Target sequence, from an ABC transporter-related protein: MANIIEIKNLKKIINNKLILKGVSLNIPQGSIFGLIGPNGAGKTTLIRHLLGLYKPTEGQILIMSNSERHIKNKIGFMLHATGLYPVLTCYQNLDLYATIYNLNNSEKKINNILKTVGLLNRKNDRVAELSKGMKQKLVLARALLHEPEILILDEPTVGLEIEMKVWFRNFIKTFVDDKLRTVIISSHELSELEKICTHVAIIRDGMIVKQYRKNELPTDVSLEDLYLKSGGEMS

Starting nanobody sequence: QVQLQESGGGLVQAGGSLRLSCKASGIILSFYDTTWYRQAPGKERELVALIKYFGGTATVDSVKGRFTISRDNVQNTVYLEMNNLKPEDTAVYYCNARSSVFNSEYWGQGTQVTVSS

Co-folded model of the target and the binder:
């Protein structure tokens, strides 16, 4: 499959410190791509480049033919901080995004996505009244409202109950089932990624130290094993 | 130190117009989602308008067609253009800058808008 994201020798200096030290990475269309590494490894900095918040100090990033207009409409994201407006209802939070993306038939689309994430019967509840798991479902609904081709998830299940983690994994698998949509998940919870990812990259100290296709690995080799070996081999 | 400084409020007759400004120092507003809120006495603070870091905008239904939010990246300032003002628009207006990516949120001190009948 063609690569939907290509990162070529990406370097980033922040406050006179080299945070990304020459990252090269290709993300295939239709993949569930896991980006794993310890806190401080550069995962968030890399994600900020994919979202257009950072420009490279050196190197380049190519996303879907480099159309800035197409990129913003084609990317949905779910970050550690929810970005929800607590004083607004579930419906109102999504309606703001429907306006931002200039969606037609927004009421129908909002009701449909709320149904998909299991929040339709709470559409008039204020976000301030939602549990953490419900807030995460609403953030996912918001990320999907404009029907993106790329979904970027930064630590999406941290602190959630196991039932919610199962729900998220099943949703992600369904989302990419058409082979056209792509998910990028950053995490340091290897067991969760192992259950769903098709491709993995390990980042340490601002560098990609290993990349794998999951189906190229022996069935008895875990991501934890590869992660631990990469730390000892690359130190 | 991050500061958001609102200005442009005041007293205006119904049907009039005002332009609010939110000038930022210590952060670059084009990296943030910027929101105007308002709060009338004894009422809860309500969201009025939003501009996303990438430039997409939204307003709530009660001000749609009358208020426009915009950003000047050179001046590092977000504006709220308020037209056809009604007495119901009377409130203290607050600028808010928030980023989920930077996990940060900042508030201005507010500027009073009073619309006389």
């Amino acid at each position: 499959m063609a690569n939907i994201i290509e990162i070529k020798n990406l370097k980033k200096i922040i406050n006179n410190k080299l945070i990304l030290k020459g990252v090269s990475l290709n993300i295939p269309q239709g993949s569930i791509f896991g980006l794993i590494g310890p806190n401080g490894a550069g995962k968030t900095t890399l994600i900020r480049h994919l979202l257009g918040l950072y420009k490279p100090t050196e190197g380049q990033i190519l996303i879907m033919s480099n159309s800035e207009r197409h990129i913003k409409n084609k990317i949905g994201f779910m970050l550690h901080a929810t970005g929800l407006y607590p004083v607004l209802t579930c419906y109102q939070n999504l309606d703001l995004y429907a306006t931002i993306y200039n969606l037609n038939n927004s009421e129908k689309k909002i009701n449909n996505i709320l149904k998909t994430v299991g929040l339709l019967n709470r559409k008039n509840d204020r976000v301030a009244e939602l549990s953490k798991g419900m807030k995460q479902k609403l953030v996912l609904a918001r990320a999907l409202l404009h029907e993106p081709e790329i979904l970027i998830l930064d630590e999406p299940t941290v602190g959630l109950e196991i039932e919610m983690k199962v729900w998220f994994r099943n949703f992600i698998k369904t989302f990419v089932d058409d082979k056209l949509r792509t998910v990028i998940i950053s995490s340091h919870e290897l067991s969760e990624l192992e259950k769903i990812c098709t491709h993995v990259a390990i980042i340490r100290d601002g560098m990609i130290v290993k990349q794998y296709r999951k189906n190229e690995l022996p069935t008895d080799v875990s991501l934890e094993d590869l992660y631990l070996k990469s730390g000892g081999e690359m130190s | 130190q991050v500061q958001l400084q609102e200005s442009g409020g005041g007293l205006v007759q119904a049907g009039g117009s005002l332009r609010l400004s939110c000038k930022a120092s210590g952060i670059i507003l084009s990296f943030y989602d910027t929101t105007w809120y308002r709060q009338a006495p004894g009422k809860e603070r309500e969201l009025v308008a939003l501009i996303k870091y990438f430039g997409g905008t939204a307003t709530v239904d009660s001000v749609k067609g009358r208020f426009t939010i915009s950003r000047d990246n050179v001046q590092n300032t977000v504006y709220l253009e308020m037209n056809n003002l009604k007495p119901e628009d009377t409130a203290v207006y607050y600028c808010n800058a928030r980023s989920s990516v930077f996990n940060s949120e900042y508030w201005g001190q507010g500027t009073q808008v009073t619309v006389s009948s």

The site combined a largely hydrophobic patch of the target (Tyr85, Leu96, Tyr97, Ile100), loop backbone at Ala81, Gly83 and Leu84, and a surface formed by Arg48, Leu51, Leu53 and Leu79. The binder approached it mainly through CDR2 and CDR3, with help from the framework. Residues were numbered sequentially along each chain, not by an antibody scheme. All structures and binding outcomes came from computation, not measurement.

## Variant 1: Val101→Phe

In summary, Val101→Phe was a large predicted improvement. In CDR3, the valine had rested against target Arg48, Leu53 and Leu79, with a backbone hydrogen bond to Arg48. Phenylalanine kept all of this and also reached Leu51, probably filling the nonpolar surface more completely. Binder Phe31 gained contact with target Leu53, while binder Leu50 lost target Ile100. The edit was carried forward.

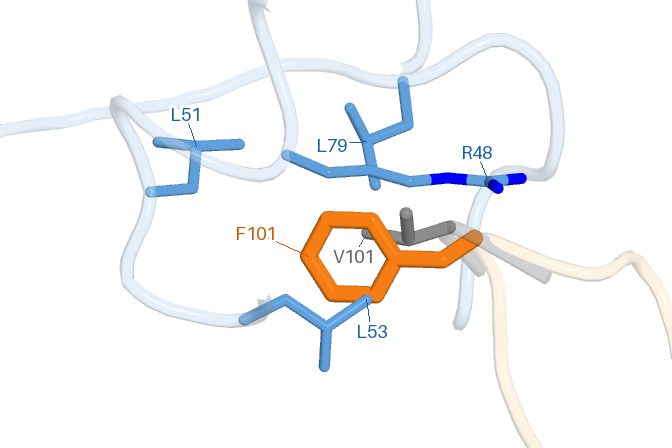
Val101→Phe, with the old side chain in gray, the new one in orange and target Arg48, Leu51, Leu53 and Leu79 in blue. Here and below, any dashes link polar atoms that lie close in one sampled model; the text follows the consensus of the predictions, so the two can differ.

## Variant 2: Gly56→Pro

Under Gly56→Pro, predicted affinity fell sharply. The CDR2 glycine had only grazed target Ile100, and the variant could not be placed reliably on the target. Proline restricts the backbone and may have distorted the loop. Glycine was retained.

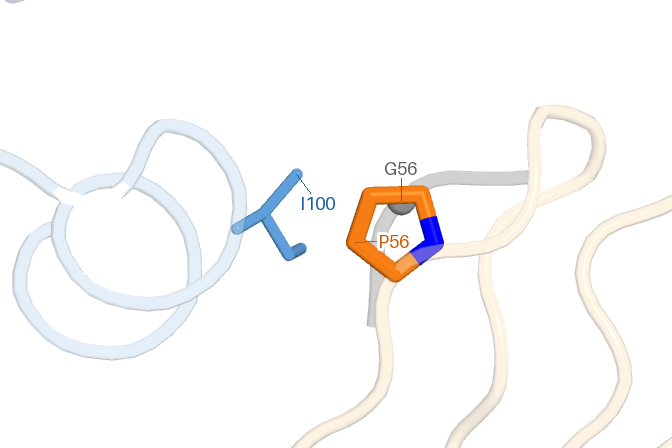
Gly56→Pro beside target Ile100.

## Variant 3: Ser100→Asp

With Ser100→Asp, binding was expected to increase greatly relative to the running best. The CDR3 serine had touched target Leu79 and Ala81 and hydrogen-bonded to the backbone of Ala81 and Gly83. Aspartate kept only the packing against Ala81, so the contacts did not explain the gain. The edit was carried forward.

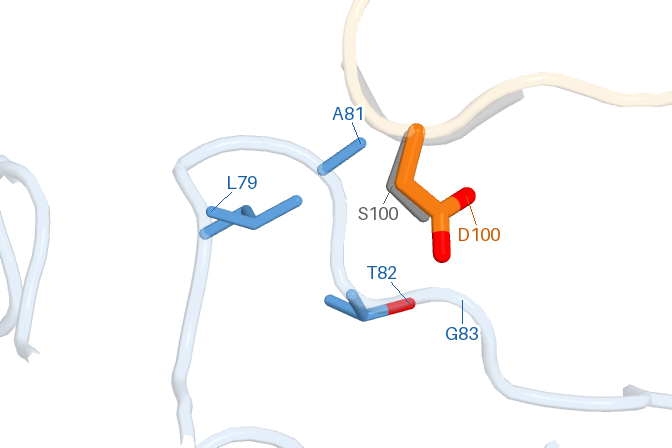
Ser100→Asp with target Leu79, Ala81, Thr82 and Gly83.

## Variant 4: Tyr53→Glu

Tyr53→Glu amounted to a large predicted setback. The CDR2 tyrosine had lain against target Leu53 and hydrogen-bonded to the backbone of Leu51. With glutamate, no dependable binding arrangement emerged, plausibly because a charged side chain could not replace the ring on a nonpolar surface. Tyrosine stayed.

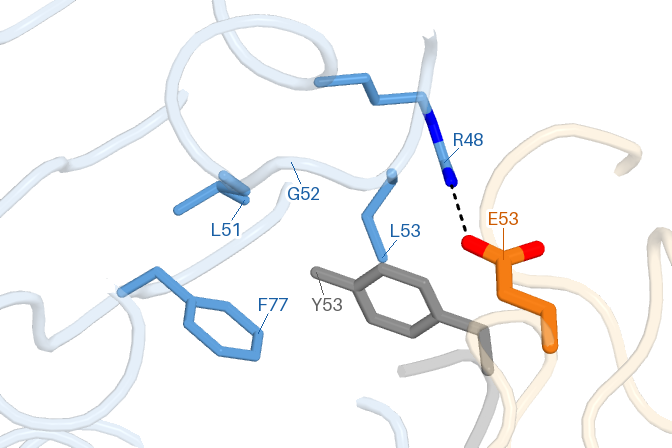
Tyr53→Glu with target Arg48, Leu51, Gly52, Leu53 and Phe77.

## Variant 5: Arg98→Val

Under Arg98→Val, modelled affinity went down. The CDR3 arginine had hydrogen-bonded to the backbone of target Gly83 and Leu84 and packed against Gly83 and Tyr85. Valine, short and without side-chain donors, made no consistent target contact. New packing of binder Leu50 against target Leu96 and Ile100 apparently did not compensate, and the edit was dropped.

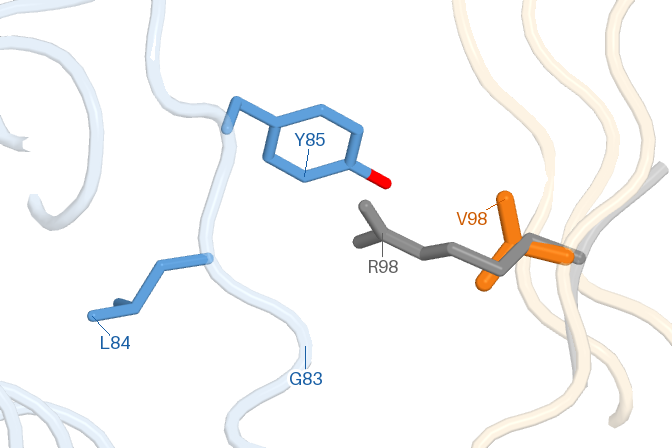
Arg98→Val with target Gly83, Leu84 and Tyr85.

## Variant 6: Ser30→Phe + Phe31→Leu

With Ser30→Phe + Phe31→Leu, binding was expected to decrease relative to the running best. In CDR1, position 30 only brushed target Leu53 before and after, while Leu31 kept the Leu53 contact and added target Tyr54. These contacts did not account for the loss, and neither edit could be blamed alone. Both were discarded.

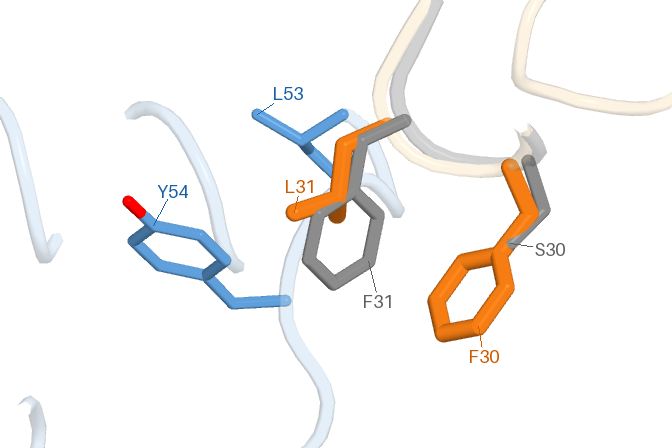
Ser30→Phe + Phe31→Leu with target Leu53 and Tyr54.

## Variant 7: Phe54→Lys

The prediction for Phe54→Lys was a major setback. The CDR2 phenylalanine had nestled against target Lys72, Ile100 and Tyr101, whereas the variant's placement was uncertain. Losing the ring probably mattered, and a positive charge near target Lys72 may have added to the cost. Phenylalanine was kept.

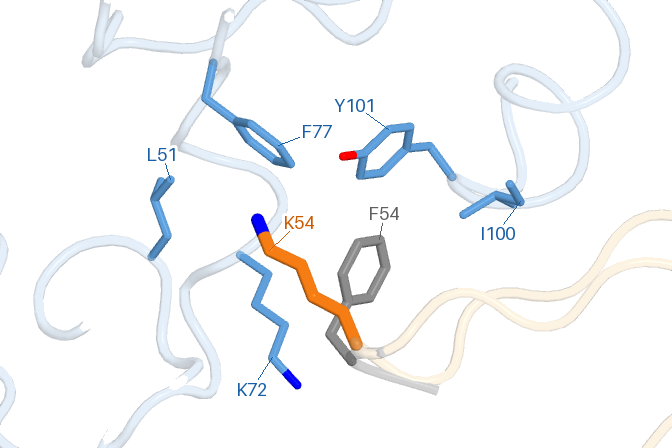
Phe54→Lys, laid onto the earlier design's pose, with target Leu51, Lys72, Phe77, Ile100 and Tyr101.

## Variant 8: Lys52→Tyr

Under Lys52→Tyr, computed affinity dropped steeply. The CDR2 lysine had packed against target Tyr97 and Ile100 and hydrogen-bonded to Tyr97, and tyrosine preserved only the packing. Binder Leu50 regained target Ile100, and binder Asp100 formed a hydrogen bond to the target's Gly83 backbone. Despite these additions, the bulky, rigid ring may have fitted poorly. The edit was not kept.

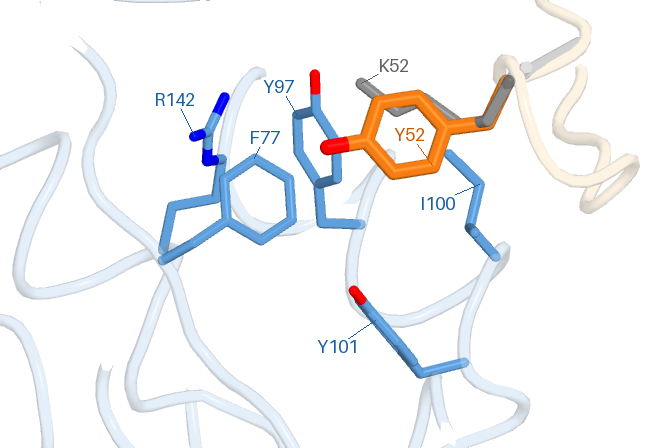
Lys52→Tyr with target Phe77, Tyr97, Ile100, Tyr101 and Arg142.

## Variant 9: Phe31→Tyr

With Phe31→Tyr, binding was expected to stay about level with the running best. Either ring at this CDR1 position leaned on target Leu53, and the added hydroxyl found no hydrogen-bond partner on the target. Binder Leu50 picked up target Leu96 without evident benefit. The running best was unchanged.

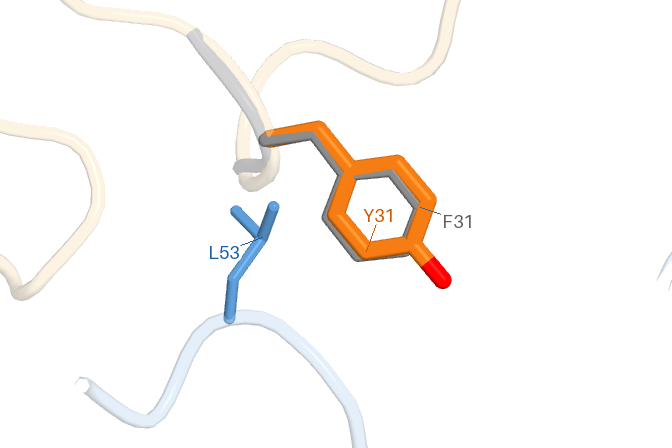
Phe31→Tyr beside target Leu53.

## Variant 10: Thr35→Asn

In summary, Thr35→Asn was a predicted setback. The CDR1 threonine had hardly reached target Tyr85, whereas asparagine packed against it and hydrogen-bonded to it. Binder Leu50 also gained target Leu96. The added contacts left the decline unexplained, and threonine was retained.

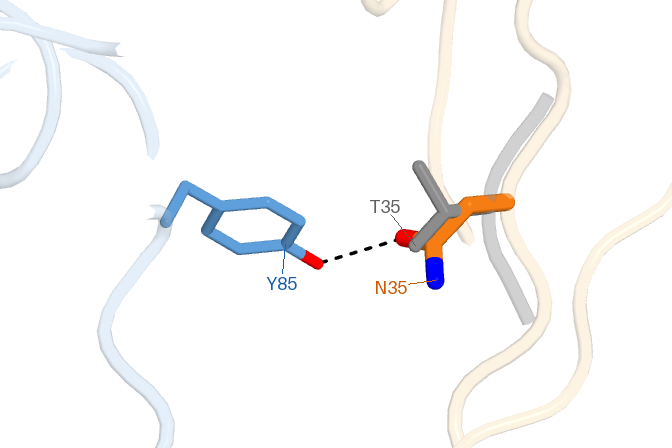
Thr35→Asn beside target Tyr85.

## Variant 11: Phe31→Glu + Lys52→Ser

Under Phe31→Glu + Lys52→Ser, predicted affinity went down markedly. In CDR1, Glu31 only skimmed target Leu53, where the ring had packed. In CDR2, Ser52 kept target Ile100 but lost both the packing and the hydrogen bond with Tyr97. Binder Tyr53 also lost its bond to the target's Leu51 backbone. These losses apparently outweighed the relief of a like-charge approach between binder Asp61 and target Asp95. The pair was dropped.

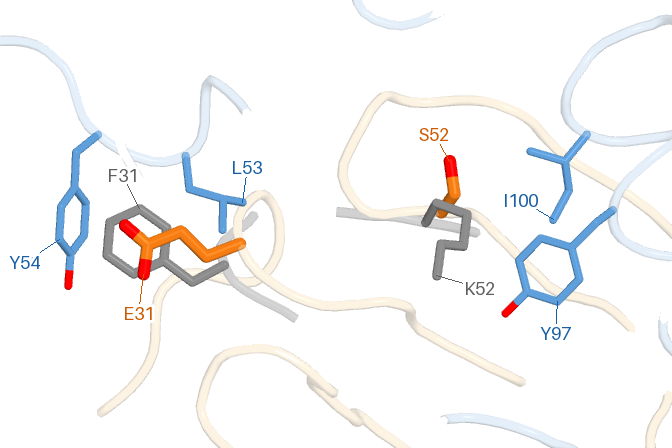
Phe31→Glu + Lys52→Ser with target Leu53, Tyr54, Tyr97 and Ile100.

## Variant 12: Phe31→Glu + Lys52→Leu

With Phe31→Glu + Lys52→Leu, binding was expected to increase relative to the running best. Glu31 maintained contact with target Leu53, and Leu52 packed against target Tyr97 and Ile100 without lysine's hydrogen bond. Binder Leu50 gained target Leu96, and binder Asp61 no longer sat close to target Asp95.

This variant differed from the previous one only at position 52, so leucine was favored over serine, probably for its fuller nonpolar packing. The contribution of Glu31 was not isolated. Both edits were carried forward.

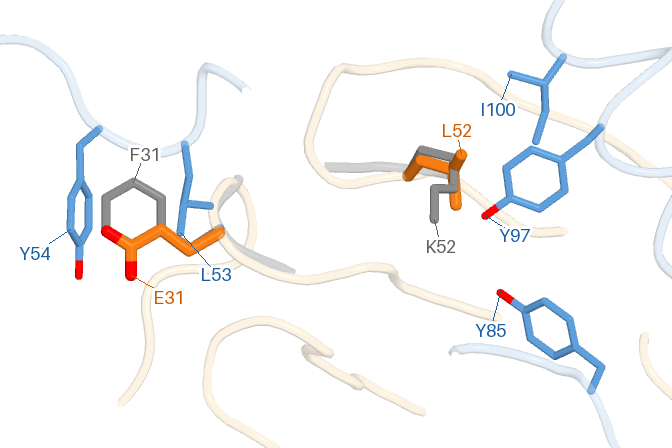
Phe31→Glu + Lys52→Leu with target Leu53, Tyr54, Tyr85, Tyr97 and Ile100.

## Variant 13: Tyr53→Ala

Tyr53→Ala came out as a large computed setback. Alanine at this CDR2 position lost the hydrogen bond to the target's Leu51 backbone and scarcely met target Leu53. Binder Glu31 also lost its packing on Leu53, and binder Asp61 again neared target Asp95, although binder Phe101 gained target Thr44. As with glutamate, the result suggested a need for tyrosine's ring, its hydrogen bond or both. Tyrosine was retained.

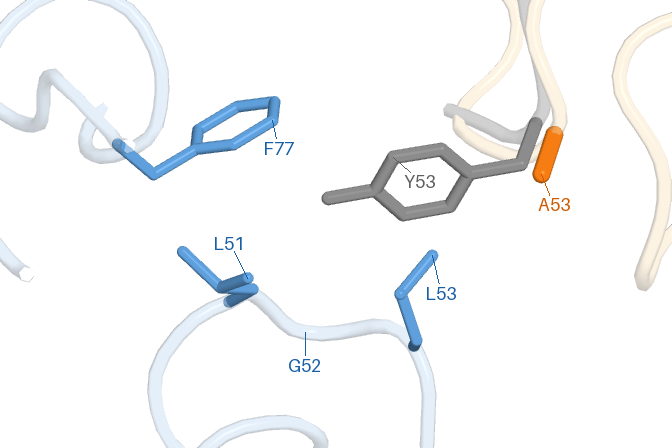
Tyr53→Ala with target Leu51, Gly52, Leu53 and Phe77.

## Variant 14: Leu52→Val

Under Leu52→Val, modelled affinity held roughly steady. Valine preserved the CDR2 packing against target Tyr97 and Ile100, suggesting that either branched aliphatic side chain suited this spot. Binder Leu50 gained target Ile100, while binder Asp61 came near the like-charged target Asp95. Leucine remained in the running best.

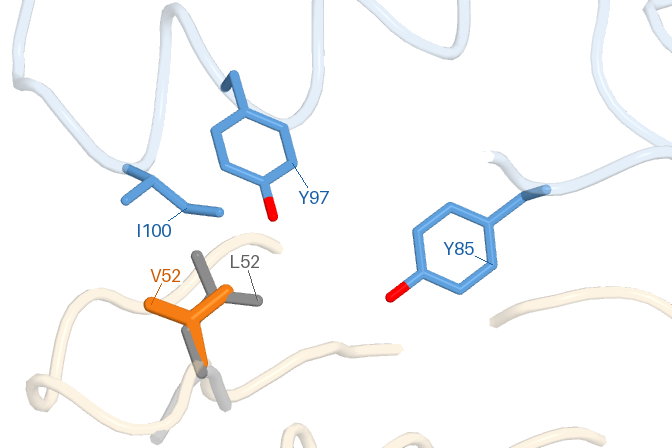
Leu52→Val with target Tyr85, Tyr97 and Ile100.

## Variant 15: Phe54→Asn

With Phe54→Asn, binding was expected to fall far below that of the running best. The CDR2 ring had been resting on target Lys72 and Ile100, whereas asparagine made only glancing contact with Lys72. Since neutral asparagine and charged lysine both fared badly, lost hydrophobic packing was the likely common cause. The edit was dropped.

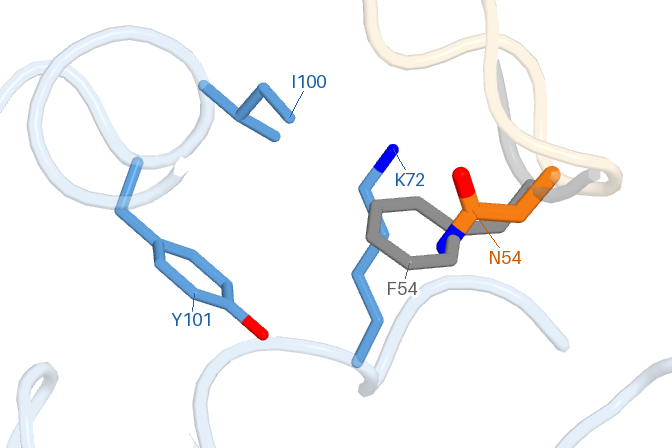
Phe54→Asn with target Lys72, Ile100 and Tyr101.

## Final design

The overall best was variant 12, carrying Phe31→Glu + Lys52→Leu + Ser100→Asp + Val101→Phe. It was predicted to bind far better than the starting design, and its interface was modelled with confidence.

Final sequence: QVQLQESGGGLVQAGGSLRLSCKASGIILSEYDTTWYRQAPGKERELVALILYFGGTATVDSVKGRFTISRDNVQNTVYLEMNNLKPEDTAVYYCNARSDFFNSEYWGQGTQVTVSS

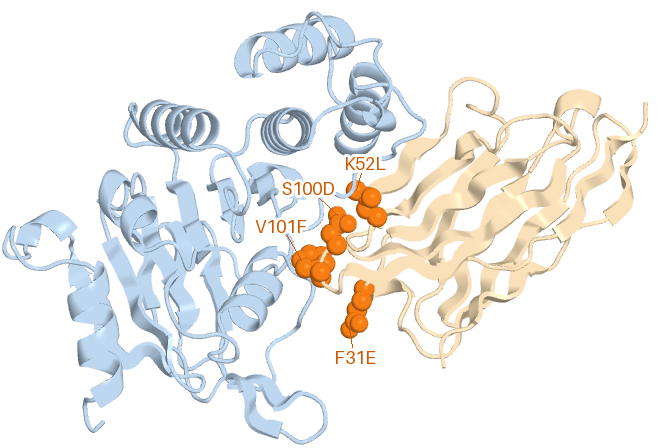
The whole final complex, with the target in pale blue, the binder in pale orange and the side chains that differ from the start as orange spheres.

## What the predictions favored

In CDR2, the predictions favored tyrosine at 53 against target Leu51 and Leu53, phenylalanine at 54 against target Lys72 and Ile100, and leucine or valine at 52 against target Tyr97 and Ile100. In CDR3, they favored arginine at 98 to bond with the target's loop backbone, a large hydrophobic ring at 101 to cover the target's leucine-rich surface and, for unclear reasons, aspartate at 100. Binder Leu47, Leu50, Ala58 and Phe102 added packing, and Glu44 formed a salt bridge with target Arg126, but none of these was varied. Position 31 accepted either phenylalanine or tyrosine, or glutamate alongside Leu52.

The predictions disfavored small or charged replacements for the aromatics at 53 and 54, tyrosine or serine at 52, proline at 56 and valine at 98. They also disfavored Thr35→Asn and Ser30→Phe + Phe31→Leu, both of which added contacts yet lowered the expected affinity.